# Editing a nanobody against a PhoU domain-containing protein

Target, a PhoU domain-containing protein from Bacillaceae: MQGEEKLIKALYLCGEDCSSTAIEAFAAANAGEIELAHKKLKEADDSYNCGRAIQLSIIKDTDGKGYREKVLAENYLLLAMNMNNMVREYVRSL

Starting nanobody, numbered sequentially along its chain: EVQLVESGGGVVQPGGSLRLSCVASRITSKIFVMAWYRQTPGNQRDWLATITFQGSTAYADSVKGRFTVSRDNAKNTVYLQMNSLRPEDTALYYCRDEINDYWGQGTLVTVSS

All structures and effects on binding described here are computer predictions, not measurements.

## Mutant 1

What happens to binding when the nanobody carries Q54Y and E98K? It is predicted to deteriorate, so the starting design remains the baseline. Binder Q54, in CDR2, rests against target D17 and hydrogen-bonds to the backbone of target E43, while E98 in CDR3 grazes target K6. The mutant cannot be placed reliably. Tyrosine may crowd its site, or the new lysine may repel target K6.

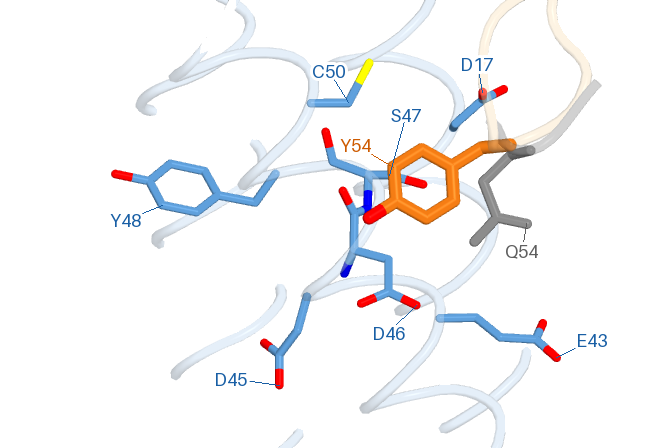
Q54Y overlaid on the baseline pose near target D17 and E43, with the old side chain gray, the new one orange and target residues blue. These views use one predicted model apiece and draw its polar contacts as dashes; the description keeps to bonds found in a majority of the models.

## Mutant 2

Would swapping the baseline for the T57P, E98Q and I99L mutant improve our hit? No, a setback is predicted. Binder I99 in CDR3 lies against target A53 and I54, a natural hydrophobic match, while binder T57 and E98 only brush the target. The new geometry is uncertain, but proline could distort CDR2, or leucine could fit the patch less well.

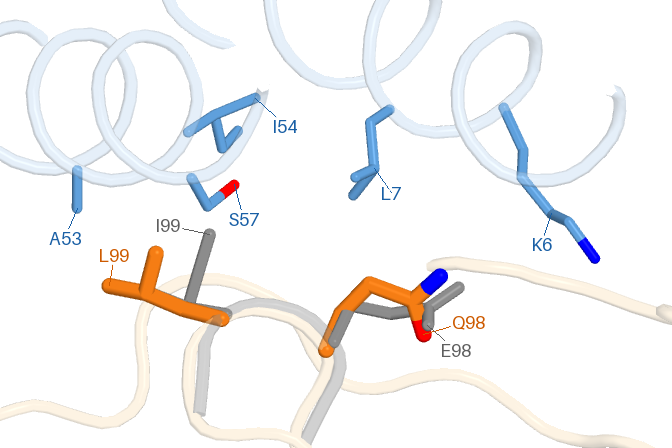
I99L and E98Q overlaid on the baseline pose, with target K6, A53 and I54.

## Mutant 3

Should I worry about what Q54H and S56W do to binding? Yes, it is predicted to worsen. Binder S56 in CDR2 touches target L13 and hydrogen-bonds to target D17, which binder Q54 also contacts. No dependable pose emerges. Tryptophan removes the serine hydroxyl and adds considerable bulk, though histidine may share the blame.

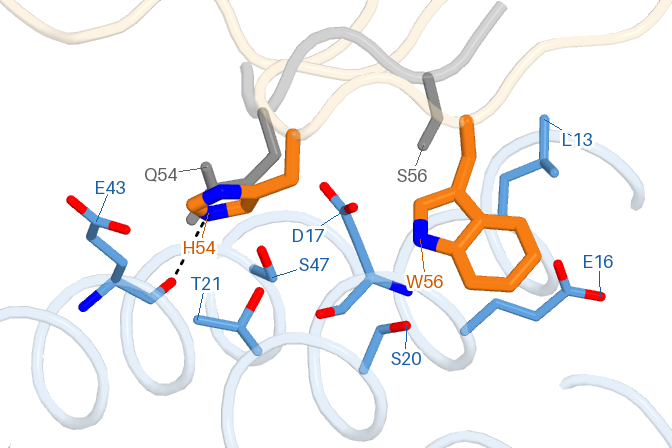
Q54H and S56W beside target L13, D17 and E43.

## Mutant 4

Is this binder improved by F32L, T50W and E98Q? It appears not; predicted binding worsens. Binder F32 in CDR1 leans on target C50, whereas T50 in CDR2 has no lasting partner and binder E98 skims target K6. Tryptophan may be too large for its site, but the modelled complex is too uncertain to tell.

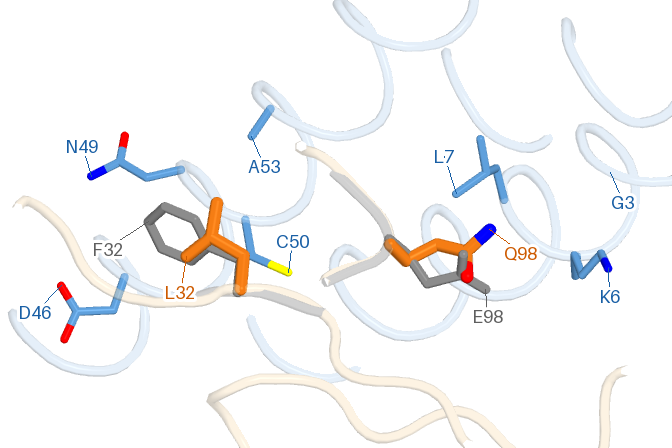
F32L and E98Q overlaid on the baseline pose, with target K6, D46 and C50.

## Mutant 5

What happens to binding with T52Y and A58G? It is expected to deteriorate. In CDR2, T52 sits against target L13 and hydrogen-bonds to target D17, while binder A58 lightly touches that same leucine. Threonine offers both a methyl group and a hydroxyl at short range. Tyrosine would plausibly overshoot, although there is no trustworthy pose to confirm it.

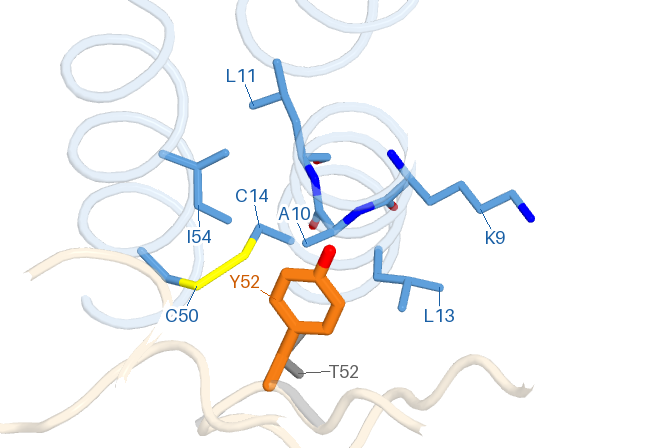
T52Y overlaid on the baseline pose near target A10, L13 and C14.

## Mutant 6

Would replacing the baseline with the V33F and T52N mutant improve our hit? No, the model predicts a setback. Binder V33 in CDR1 just reaches target A10, C50 and I54. The mutant's placement is unresolved. Phenylalanine may overfill that space, and asparagine lacks the methyl group that may help binder T52 sit against target L13.

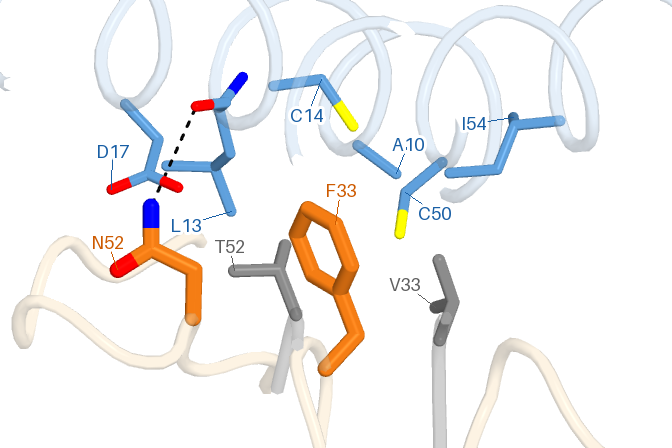
V33F and T52N with target L13, D17, C50 and I54.

## Mutant 7

Is there reason to worry about F32Y, V33E and S56L? Yes, binding is predicted to weaken. The edits add a hydroxyl near target C50, put a charge beside nonpolar target A10 and I54, and remove a hydrogen-bond donor to target D17. The last two look chemically costly, but the model settles on no clear arrangement.

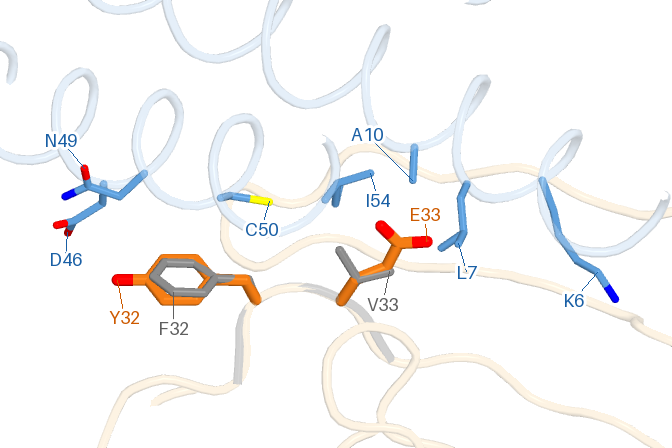
F32Y and V33E overlaid on the baseline pose near target A10, C50 and I54.

## Mutant 8

Is this binder improved by I31L and Q54L? It appears so: predicted binding improves, and both edits enter the baseline. Binder position 31 in CDR1 has no stable target contact before or after. Binder L54 still rests on target D17 but gives up the hydrogen bond to the backbone of target E43. That bond seems dispensable, although the contacts do not explain the gain or show which edit supplies it.

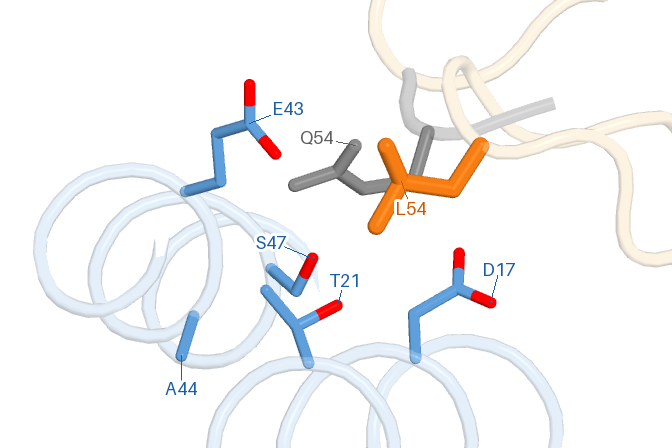
Q54L beside target D17, E43 and S47.

## Mutant 9

What happens to binding when the new baseline carries T28I, I99M and D101G? It is predicted to deteriorate. Binder positions 28 and 101 remain without steady target partners. Binder M99 keeps target A53 but trades target I54 for C50. Elsewhere, binder V33 gains target C50 and binder S56 loses target L13. The lost hydrophobic contacts may outweigh the new ones.

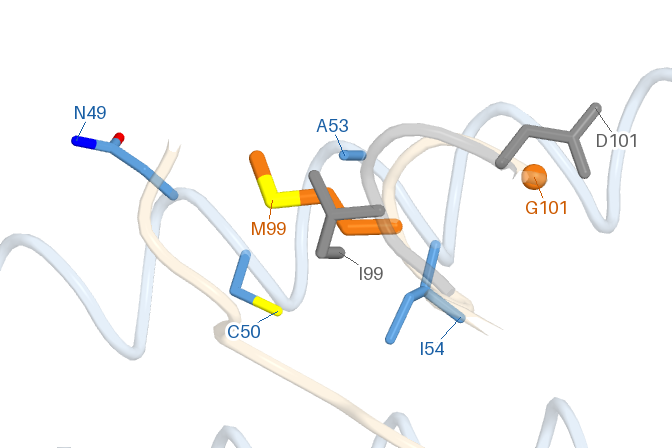
I99M and D101G with target C50, A53 and I54.

## Mutant 10

Would swapping the baseline for the T52N, R96I and E98G mutant improve our hit? No, a large setback is predicted. Removing R96 from CDR3 should relieve repulsion from target K6, yet no convincing complex forms in the model. Asparagine may disturb the contacts of binder T52 with target L13 and D17, or the other edits may reshape CDR3.

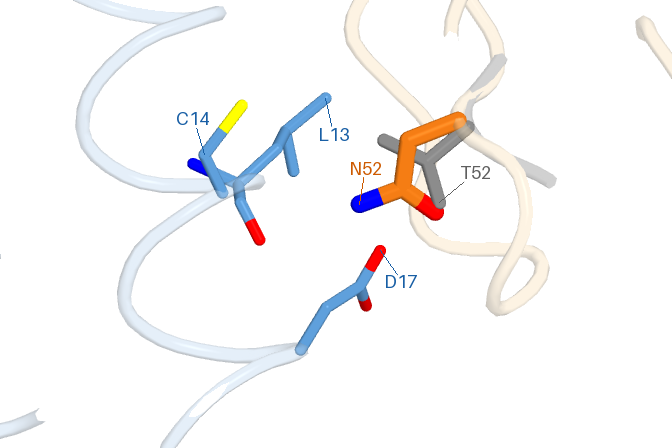
T52N overlaid on the baseline pose beside target L13, C14 and D17.

## Mutant 11

Should K30V, V33N and Y59Q worry me? Yes, binding is predicted to worsen sharply. In the baseline, binder K30 grazes target D46, binder V33 brushes target C14, C50 and I54, and the backbone of binder Y59 hydrogen-bonds to target K9. Glutamine could in principle keep that bond, while asparagine may suit valine's nonpolar surroundings poorly. Without a reliable pose, the cause stays open.

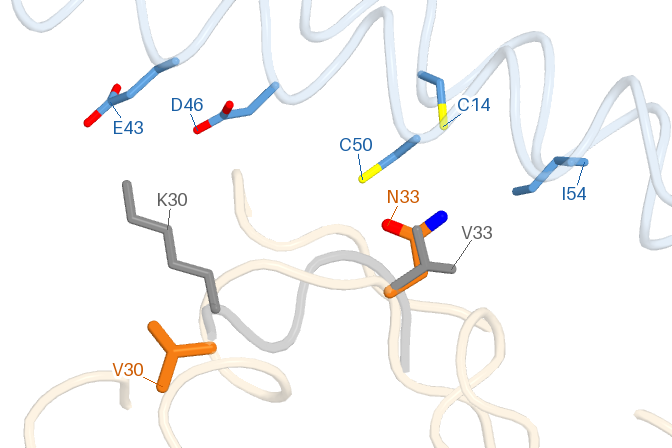
V33N and K30V overlaid on the baseline pose near target C14, D46, C50 and I54.

## Mutant 12

Is this binder improved by L54F, Y59F and R96I? It appears not; predicted binding is far worse. The edits enlarge the side chain against target D17, remove a hydroxyl from CDR2 and take away a positive charge near target K6. The pose is uncertain. As in mutant 10, removing that charge fails to rescue the combination, so binder R96 might have a structural role.

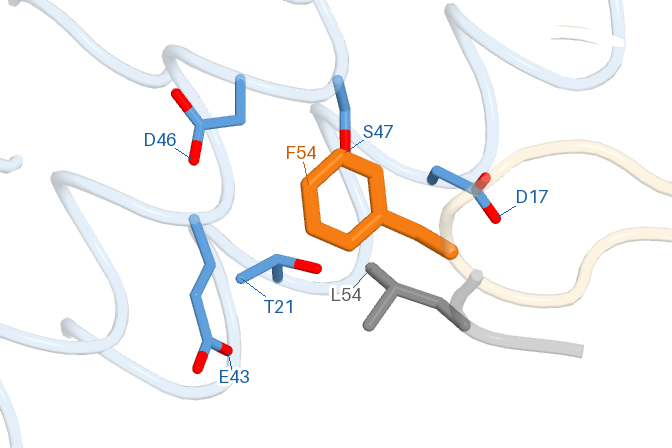
L54F with target D17, E43 and S47.

## Mutant 13

What happens to binding with F32G, T50M and F53L? It is predicted to improve greatly, and all three edits join the baseline. In CDR2, T50 only skimmed target L13, whereas M50 lies against target K6 and A10. Flexible, nonpolar methionine suits an alanine methyl group and the hydrocarbon stem of lysine.

Binder G32 largely vacates target D46 and C50, and binder L53 takes over both, where F53 had no steady partner. Removing the CDR1 ring may make room for this leucine. Binder V33 also gains target I54, and binder L54 gains target E43, while binder W47 and A58 lose their packing against target K9 and L13, respectively. The credit belongs to the combination.

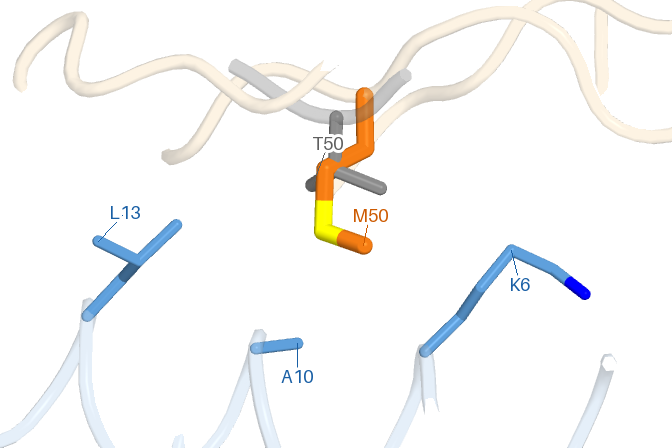
T50M beside target K6, A10 and L13.

## Mutant 14

Would trading this baseline for the G32D and L54F mutant improve our hit? No, the predicted setback is large. Binder D32 now meets target C50, while binder L53 loses target D46 and C50, and binder I99 also loses that cysteine. Binder F54 leaves target D17 and picks up target D46. Either larger side chain may be displacing L53, and the added negative charge may be unwelcome near target D46.

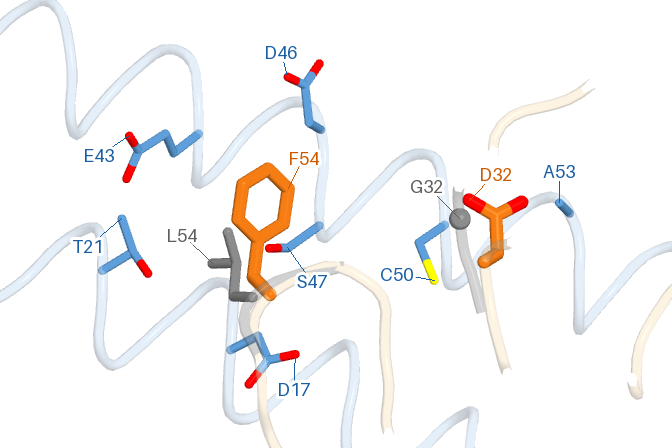
L54F and G32D with target D17, E43, D46 and C50.

## Mutant 15

Should I worry about making M50T and L53F? Yes, binding is predicted to fall steeply. Binder T50 loses target K6 and scarcely reaches target A10, while binder F53 keeps target D46 but loses target C50. These reversions leave G32 in place, so F32G alone cannot account for the gain in mutant 13. Binder M50, L53 or both are needed.

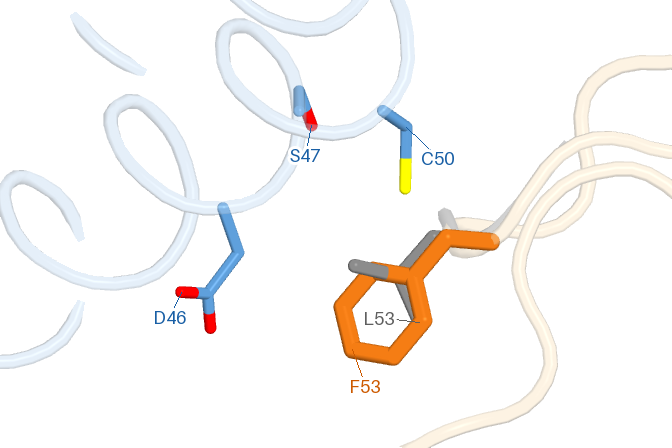
L53F beside target D46, S47 and C50.

## Mutant 16

Is this binder improved by G32E, M50T and S56T? It appears not; computed binding is much worse. The mutant has no dependable placement. Glutamate restores bulk near target C50, and threonine at binder position 50 probably falls short of target K6. Binder T56 retains a hydroxyl that could bond to target D17, so its own effect is unclear.

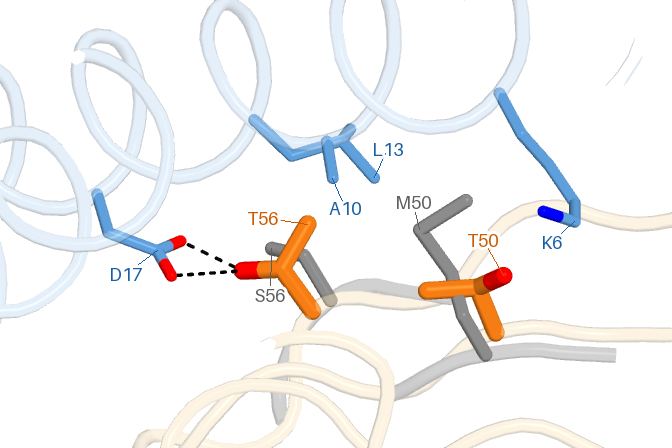
S56T and M50T with target K6, A10, L13 and D17.

## Mutant 17

What happens to binding when the binder carries L53Y and L54I? It is predicted to deteriorate greatly. Binder L53 covers target D46 and C50, but Y53 finds no lasting contact. Binder I54 keeps target D17 and E43 while losing target S47. Shape seems to matter here, since a ring and an earlier branch point together cover less than the paired leucines.

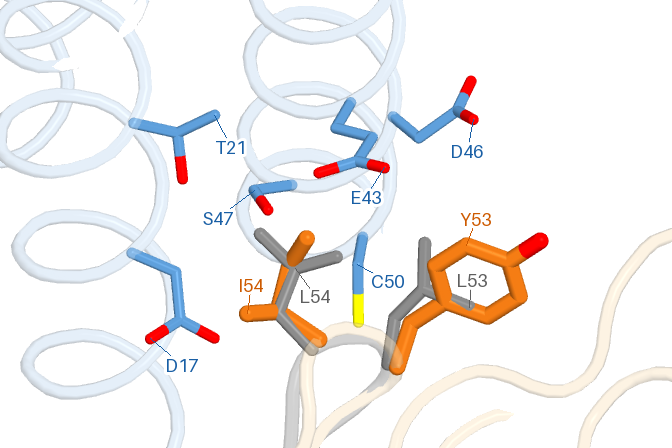
L54I and L53Y near target D17, E43, D46, S47 and C50.

## Mutant 18

Would swapping the baseline for the L54S and S56Y mutant improve our hit? No, a major setback is expected. The model cannot position this mutant with confidence. Serine is probably too short to span target D17, E43 and S47 as binder L54 does, and tyrosine too long to reproduce the hydrogen bond from binder S56 to target D17.

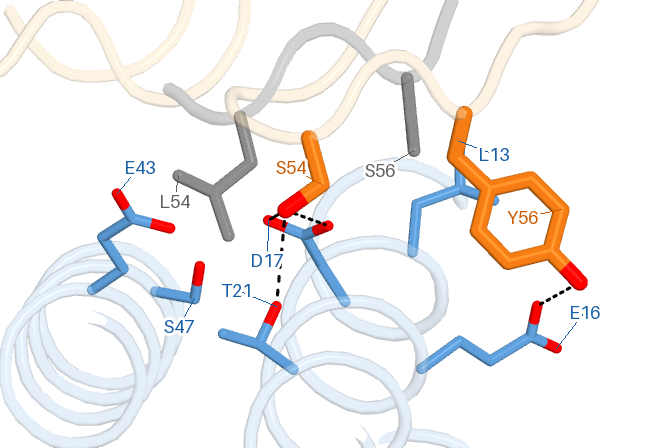
L54S and S56Y with target L13, D17, E43 and S47.

## Mutant 19

Are M50T, L54R and D101G anything to worry about? Yes, binding is predicted to worsen, and the baseline stands. Binder R54 keeps target D17, packs against and hydrogen-bonds to target T21, and forms salt bridges with target E24 and E43. Binder E98 also pairs with target K6. However, R54 approaches positively charged target K40, and binder T50 loses methionine's contacts with target K6 and A10. These costs may outweigh the new polar bonds.

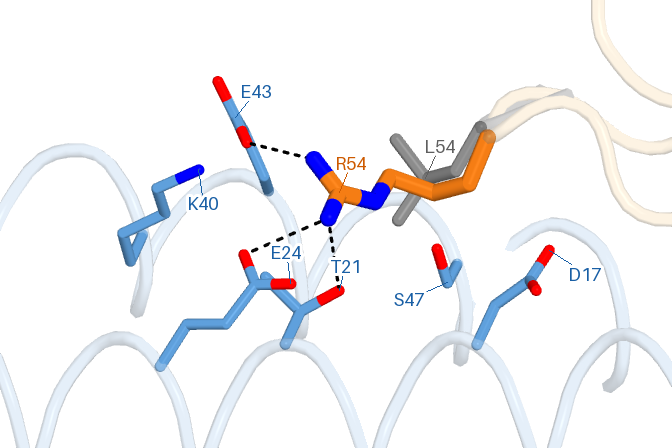
L54R among target D17, T21, E24, K40 and E43.

## What the predictions favor

The best design is mutant 13, which carries I31L, F32G, T50M, F53L and Q54L. Its interface is modelled with confidence, and it is predicted to bind far better than the start.

Its sequence is: EVQLVESGGGVVQPGGSLRLSCVASRITSKLGVMAWYRQTPGNQRDWLAMITLLGSTAYADSVKGRFTVSRDNAKNTVYLQMNSLRPEDTALYYCRDEINDYWGQGTLVTVSS

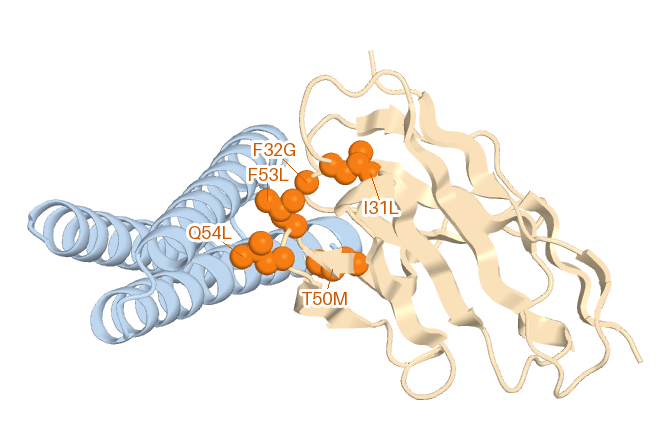
The final complex, with the target pale blue, the binder pale orange and side chains that differ from the start as orange spheres.

The predictions favor an interface led by CDR2, with nonpolar, nonaromatic side chains lying along the target's helices. Binder M50 reaches target K6 and A10, binder L53 covers target D46 and C50, and binder L54 spans target D17, E43 and S47. Glycine at binder position 32 may leave room for this arrangement. Small hydroxyl-bearing residues supply the hydrogen bonds, with binder T52 and S56 both engaging target D17 and T52 also touching target L13.

Around this core, branched hydrophobic residues are favored: binder V33 against target I54, and binder I99 against target C50, A53 and I54. Binder W47 and A58 add packing against target K6 and K9, respectively.

The predictions disfavor combinations that put aromatic rings at binder positions 52, 53, 54 or 56, acidic residues at 32, polar or bulky residues at 33, or threonine back at 50. Extra salt bridges do not guarantee better predicted binding. Because every mutant combines edits, these preferences are firmer as a set than for any single position.